# Reading the interface of a minibinder against primosomal replication protein N

The surface of primosomal replication protein N that this binder covers is built mostly of β-strands. It offers an exposed strand edge, a patch of nonpolar side chains beside it, and arginines around the rim. The 63-residue binder pairs its own strand with that edge and lays its second helix across the patch.

Target sequence: MRGGSDNKLILAGEIVSLDPVRYSPAGIPIAKAILRHESRQSGQIMQCELMIAAQGENAEMLEKFKPGARIRVAGPITRASQNNRNLLMWIEHLTEE

Starting binder: SSVEEFFKAAEEIMKSKGFDVEISISFDSSDKEEIKEFAREFVEQFSSFLGDKGEELLEKFFS

All structures and effects on binding here are computational judgments from a model, and none has been measured. Each variant is made from, and compared with, the best design so far, called the baseline. Substituted residues always belong to the binder, and the partners they touch belong to the target.

## The second helix and its neighbors

The first variant combines D28Y, E41Y and Q45W. Asp28 and Glu41 form salt bridges with target Arg2 and Arg79, while Gln45, in the second helix, hydrogen-bonds to the backbone of target Glu49 and Leu87. Binding is predicted to weaken sharply, and the binder cannot be placed reliably. Aromatic rings probably cannot replace these polar links.

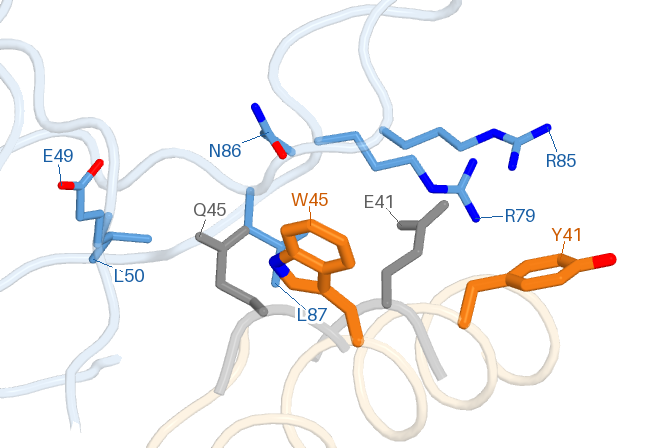
Q45W and E41Y overlaid on the baseline pose, with old side chains gray, new ones orange, and target residues, including Glu49, Arg79 and Leu87, blue. Each close-up shows one of several predicted models, with close polar atoms joined by dashes; a bond that most other predictions lack is treated as absent in the text.

S24Y and S26Q alter strand serines that pair with target Lys8 and Asp6, and Q45F replaces the same glutamine. The modelled interaction gets much weaker, with no trustworthy pose. One possible cause is that a phenyl ring cannot make glutamine's hydrogen bonds.

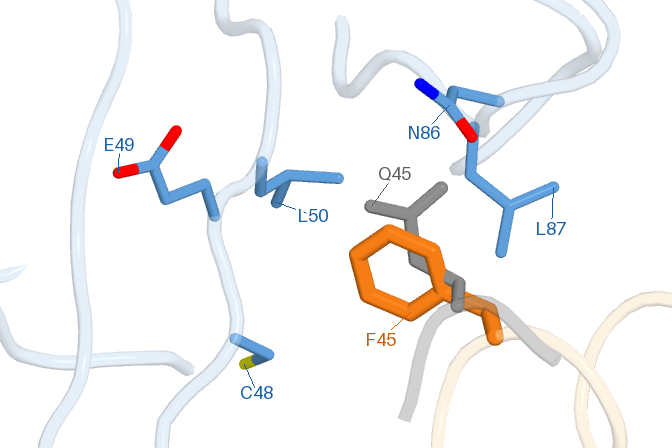
Q45F beside target Glu49, Leu50 and Leu87.

A9E changes a first-helix alanine with no steady partner, and Q45P again replaces the link to the target backbone. By the model, this variant is far less likely to bind, and its placement is uncertain. Proline lacks a backbone NH and may also distort the helix.

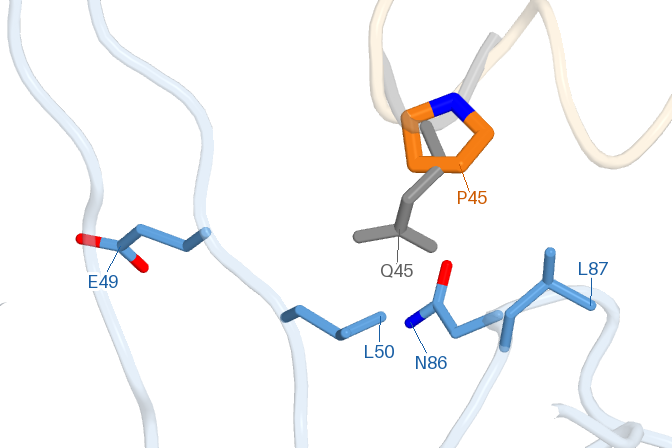
Q45P near target Glu49, Leu50 and Leu87.

D28V removes the salt bridge to target Arg2, while F49Y adds a hydroxyl to a second-helix ring resting against target His37, Ser39 and Met46 through Cys48. Predicted binding is essentially unchanged, so the baseline stays. Val28 has no steady contact, and Tyr49 hydrogen-bonds to His37, Ser39 and the Met46 backbone. The gain and loss may cancel, or both may be small.

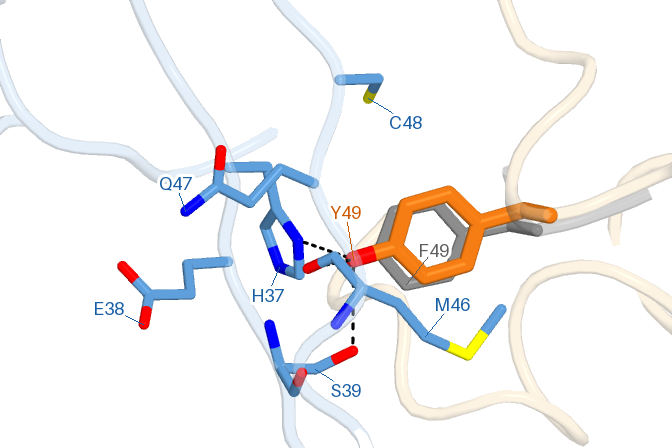
F49Y among target His37, Ser39 and Met46.

Next come K17S, E22I and D28G. Lys17 in the first helix touches target Met46, Glu22 pairs with Ile10 on the strand edge, and Asp28 reaches Arg2. The set is predicted to be very damaging. No dependable pose shows why, though losing lysine's long side chain could contribute.

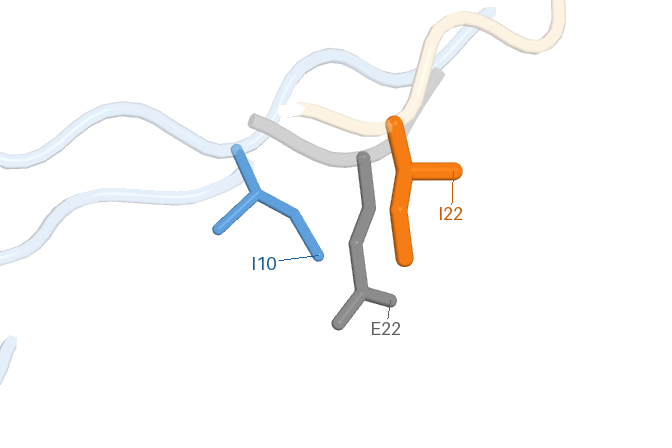
E22I next to target Ile10.

G18T changes a loop glycine that grazes target His37, Ser39 and Gln41. With it, F42I replaces a ring lying on Ile77 and Leu87, and F49L the ring beside Met46. Modelled binding falls steeply, leaving the pose unresolved. The smaller aliphatic side chains probably fill these nonpolar sites poorly.

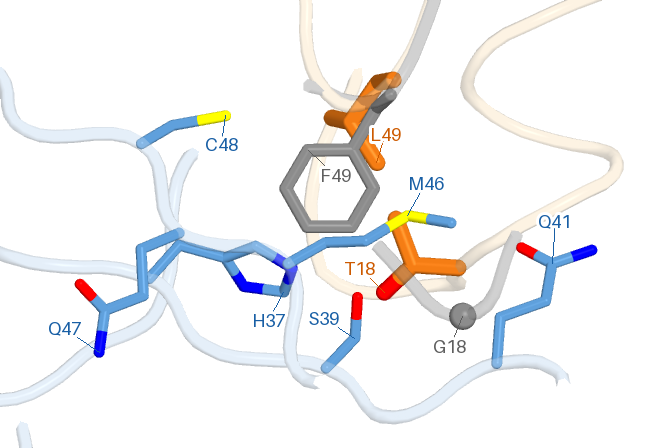
F49L and G18T near target His37, Ser39, Gln41 and Met46.

F19H, S26Y and F46G affect a loop ring touching target His37 and Cys48, the serine paired with Asp6, and a helix ring also touching Cys48. This variant is much less likely to bind, by the model, and has no reliable placement. Glycine plausibly both leaves a cavity and loosens the helix.

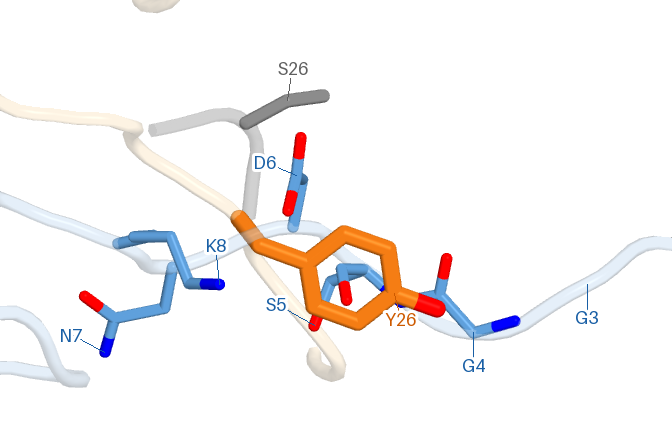
S26Y overlaid on the baseline pose, beside target Gly3 through Lys8.

In the second helix, E37F removes a salt bridge to target Arg79, and F38Y adds a hydroxyl to the ring against Ile77. The pair is predicted to weaken binding greatly. With the pose uncertain, the lost charge and a hydroxyl in nonpolar surroundings are both candidate explanations.

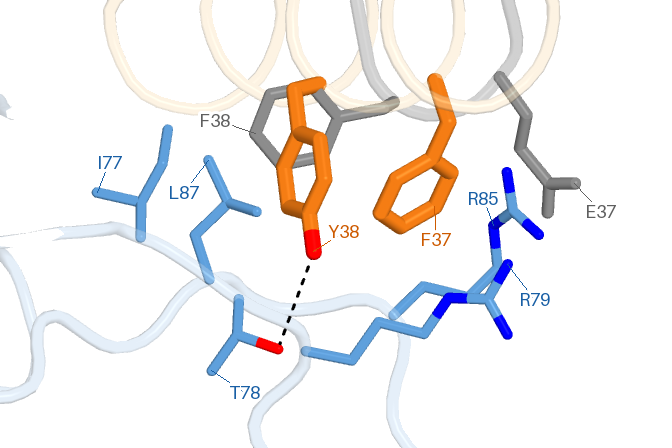
F38Y and E37F near target Ile77, Arg79 and Leu87.

S24E replaces the serine hydrogen-bonded to target Asp6, alongside Q45P at the contact with Glu49 and Leu87. The modelled interaction becomes far weaker and yields no credible pose. Every variant lacking Gln45 has fared this way, which suggests that it matters, although none changes it alone.

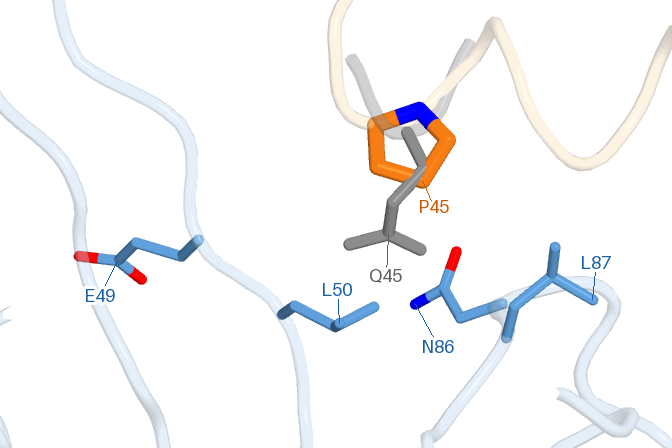
Q45P facing target Glu49, Asn86 and Leu87.

## The arginine rim and the surface around target His37

E4R changes a first-helix residue with no steady partner, and E41A trims the glutamate bridged to target Arg79. Together they are predicted to strengthen binding, and both enter the baseline. Arg4 still has no steady contact, while Ala41 sits against target Arg85 and Leu87. A small, helix-favoring residue may let the helix settle closer, though an indirect contribution from E4R remains possible.

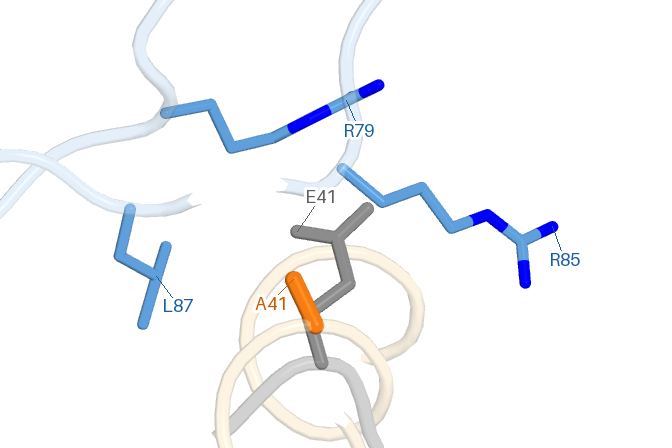
E41A beside target Arg79, Arg85 and Leu87.

D20L replaces a loop aspartate bridged to target Arg72, A41V enlarges the alanine against Arg85 and Leu87, and F49Y modifies the ring beside Met46. Predicted binding weakens, and nothing is kept. Leu20 only brushes His37, Val41 additionally touches Arg79 and Asn86, and Tyr49 hydrogen-bonds to Ser39 and the Met46 backbone. Binder Gln45 loses contact with target Leu50. The missing salt bridge or crowding by valine could be responsible.

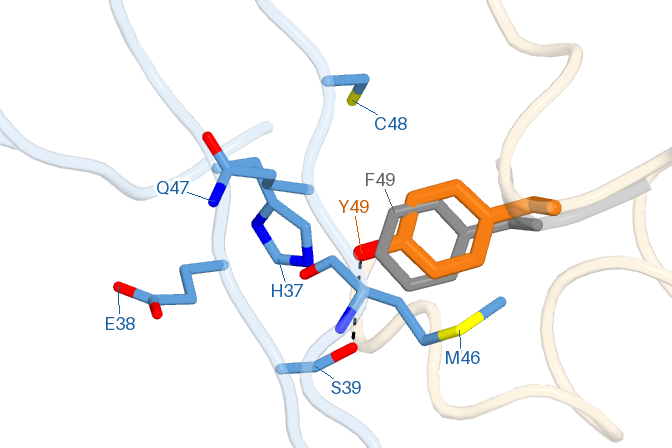
F49Y near target Ser39, Met46 and Cys48.

The next variant joins E12K, at a first-helix site without steady contacts, to F19L and F49Y. Both phenylalanines touch target His37 and Cys48, and Phe19 also meets Leu11. The combination is predicted to be advantageous and becomes the baseline.

Lys12 finds no steady partner, Leu19 keeps the ring's partners, and Tyr49 hydrogen-bonds to His37, Ser39 and the Met46 backbone. Binder Asp20 gains backbone pairing with target Ala12 and binder Val21 reaches Leu11, although binder Ile23 slips away from Leu9. Since F49Y has brought no gain in other company, the smaller Leu19 may help by letting the strand pairing extend.

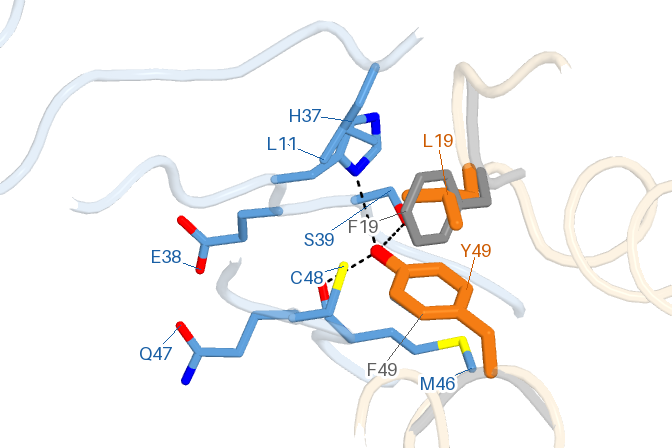
F49Y and F19L around target Leu11, His37, Ser39 and Cys48.

I23V shortens a strand residue that grazes target Lys8 and Leu9, R40E reverses a positive charge lying against Arg85, and Y49F removes the hydrogen-bonding hydroxyl. These are predicted to be tolerated without benefit, so the baseline stands. Val23 contacts Leu9, Glu40 hardly reaches Arg85, and Phe49 occupies the same site as the tyrosine. The ring therefore seems to matter more than its hydroxyl.

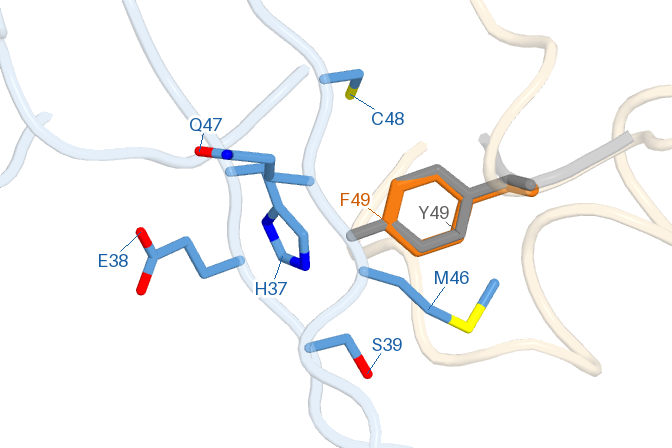
Y49F among target His37, Ser39 and Met46.

## The strand edge and the helix face beside it

S16H changes a residue whose backbone bonds to target Gln41, E22R the strand residue paired with Ile10, and F42I the ring on Ile77 and Leu87. The modelled interaction weakens greatly. His16 keeps its backbone bond, but Arg22 loses the pairing and Ile42 retains only Leu87. Binder Ile25 also leaves target Ile77, suggesting that strand pairing and nonpolar packing loosen together.

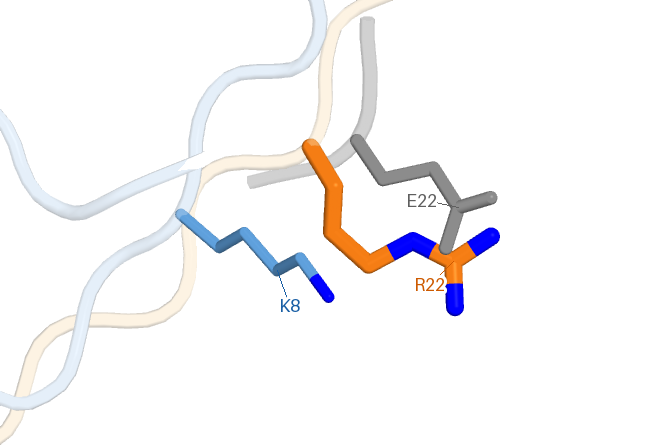
E22R near target Lys8, with the baseline binder overlaid on the new pose.

E37Q and E44M neutralize two helix glutamates: Glu37 lies at the fringe of target Arg79 and Arg85, and Glu44 forms a salt bridge with Arg85. Predicted binding stays about level, and neither is adopted. Gln37 only skims Arg79, and Met44 has no steady partner. The salt bridge seems to add little, as is common where water competes for charges.

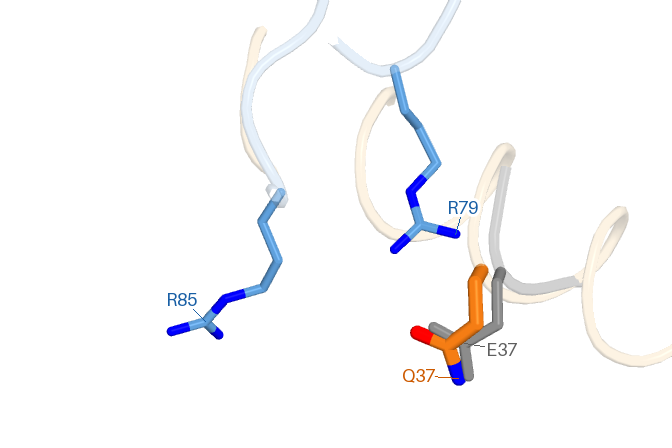
E37Q beside target Arg79 and Arg85.

S16G, D20K and I23D come together. Ser16 bonds to target Gln41, Asp20 pairs with Ala12 and bridges to Arg72, and Ile23 lies loosely by Lys8 and Leu9. The model makes binding far less likely. All three new residues make only glancing contacts, and binder Glu22 loses its pairing with target Ile10. Lysine may be repelled by Arg72, while aspartate probably suits the strand's nonpolar face poorly.

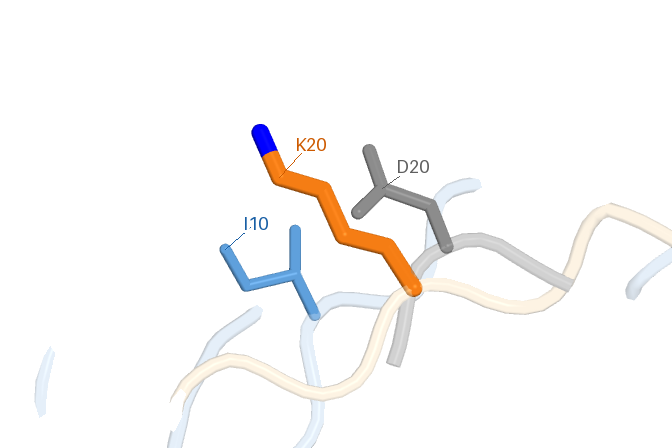
D20K near target Ile10, with the baseline binder overlaid on the new pose.

V21F enlarges a strand residue touching target Leu9 and Leu11, R40E reverses the charge beside Arg85, and A41T adds a branch against Arg85 and Leu87. The result is a large predicted loss of binding. Phe21 keeps its partners, Glu40 has no steady one, and Thr41 also reaches Arg79 and Asn86, as valine did. Binder Asp20 separates from target Ala12. Since R40E appeared in a tolerated variant, added bulk at 21 or 41 is the likelier cause.

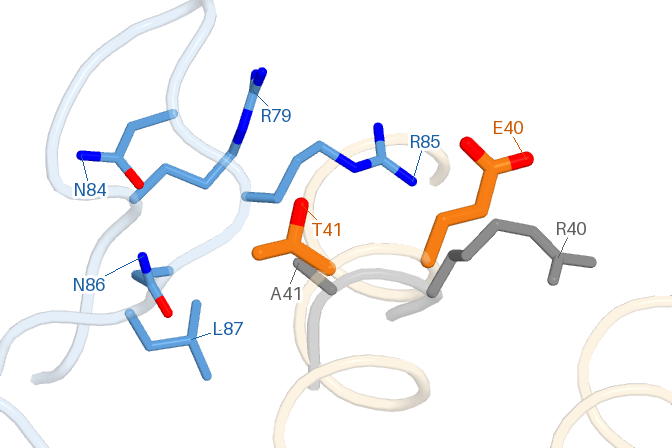
A41T and R40E near target Arg79, Arg85, Asn86 and Leu87.

L19M changes the loop leucine against target Leu11, His37 and Cys48, I23V the isoleucine loosely beside Leu9, and S24D the serine paired with Lys8. The modelled interaction gets stronger, and all three join the baseline. Met19 retains only His37, Val23 rests on Leu9, and Asp24 keeps the backbone pairing despite the like charge of target Asp6 nearby. Binder Tyr49 now lies against target His37, while the pairing with Ala12 is lost. These mixed changes do not clearly explain the gain.

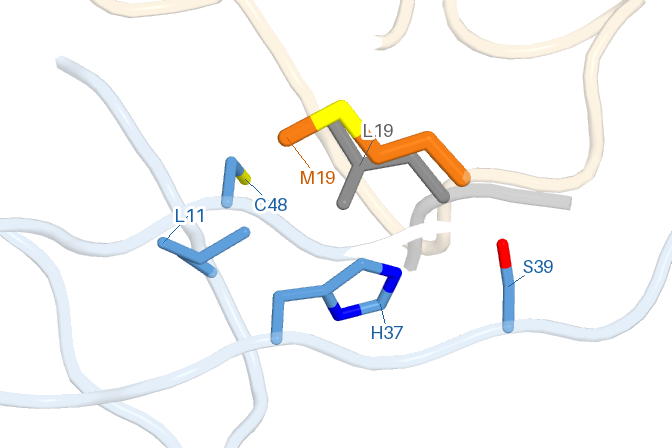
L19M among target Leu11, His37, Ser39 and Cys48.

Along the second helix, F42I replaces the ring on target Ile77 and Leu87, E44Y the glutamate bridged to Arg85, and Y49I the tyrosine bonded to Ser39 and Met46. This is predicted to be severely damaging, and the baseline holds. Ile42 keeps only Leu87, Tyr44 and Ile49 make marginal contacts, and binder Ile25 and Phe38 lose packing too. Glu44 was dispensable in an earlier variant, so the missing rings at 42 and 49 are the more probable cause.

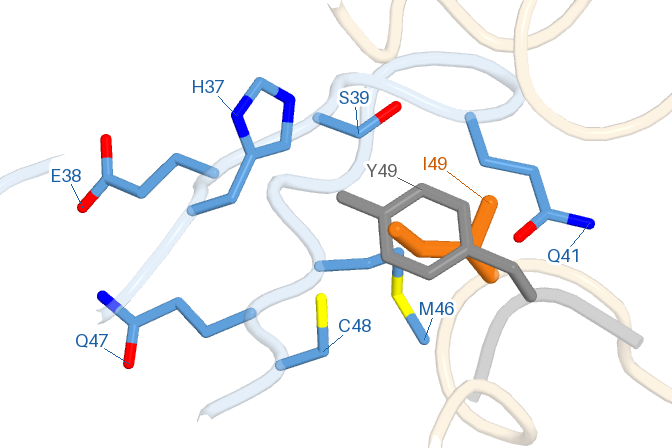
Y49I beside target His37, Ser39, Met46 and Cys48.

## The whole interface

The best design carries E4R, E12K, F19M, I23V, S24D, E41A and F49Y. It has a confidently modelled interface and is predicted to bind far better than the starting binder.

Final sequence: SSVREFFKAAEKIMKSKGMDVEVDISFDSSDKEEIKEFARAFVEQFSSYLGDKGEELLEKFFS

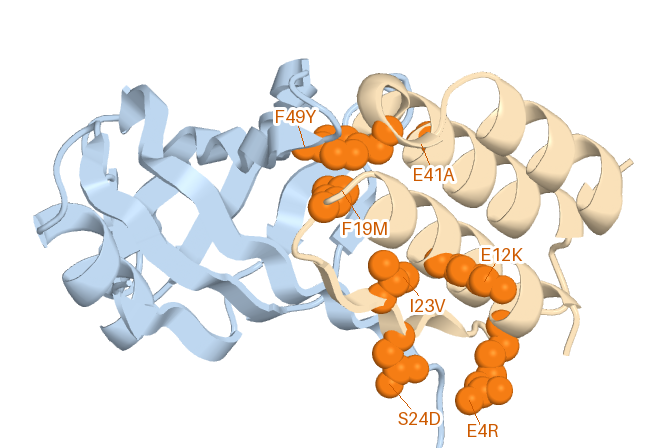
The final complex, with the target pale blue, the binder pale orange, and side chains that differ from the start shown as orange spheres.

Because every variant changes several residues, the preferences of single positions are inferences. The predictions favor a binder strand whose backbone at 22, 24 and 26 pairs with target Ile10, Lys8 and Asp6. Between those positions, modest aliphatic side chains at 21, 23 and 25 cover target Leu9, Leu11 and Ile77. In the preceding loop, the favored designs have leucine or methionine at 19 and an aspartate at 20 facing target Arg72.

On the second helix, the predictions favor phenylalanines at 38 and 42 over target Ile77 and Leu87, and another at 46 against Cys48. They also favor a small alanine at 41, glutamine at 45 to hydrogen-bond with the target backbone, and tyrosine or phenylalanine at 49. The charges at binder positions 28, 37, 40 and 44 appear more negotiable. By the model, the changes to avoid are replacing Gln45, removing the helix's aromatic rings, adding bulk at 21 or 41, losing the acid at 20, and placing a charge at 23.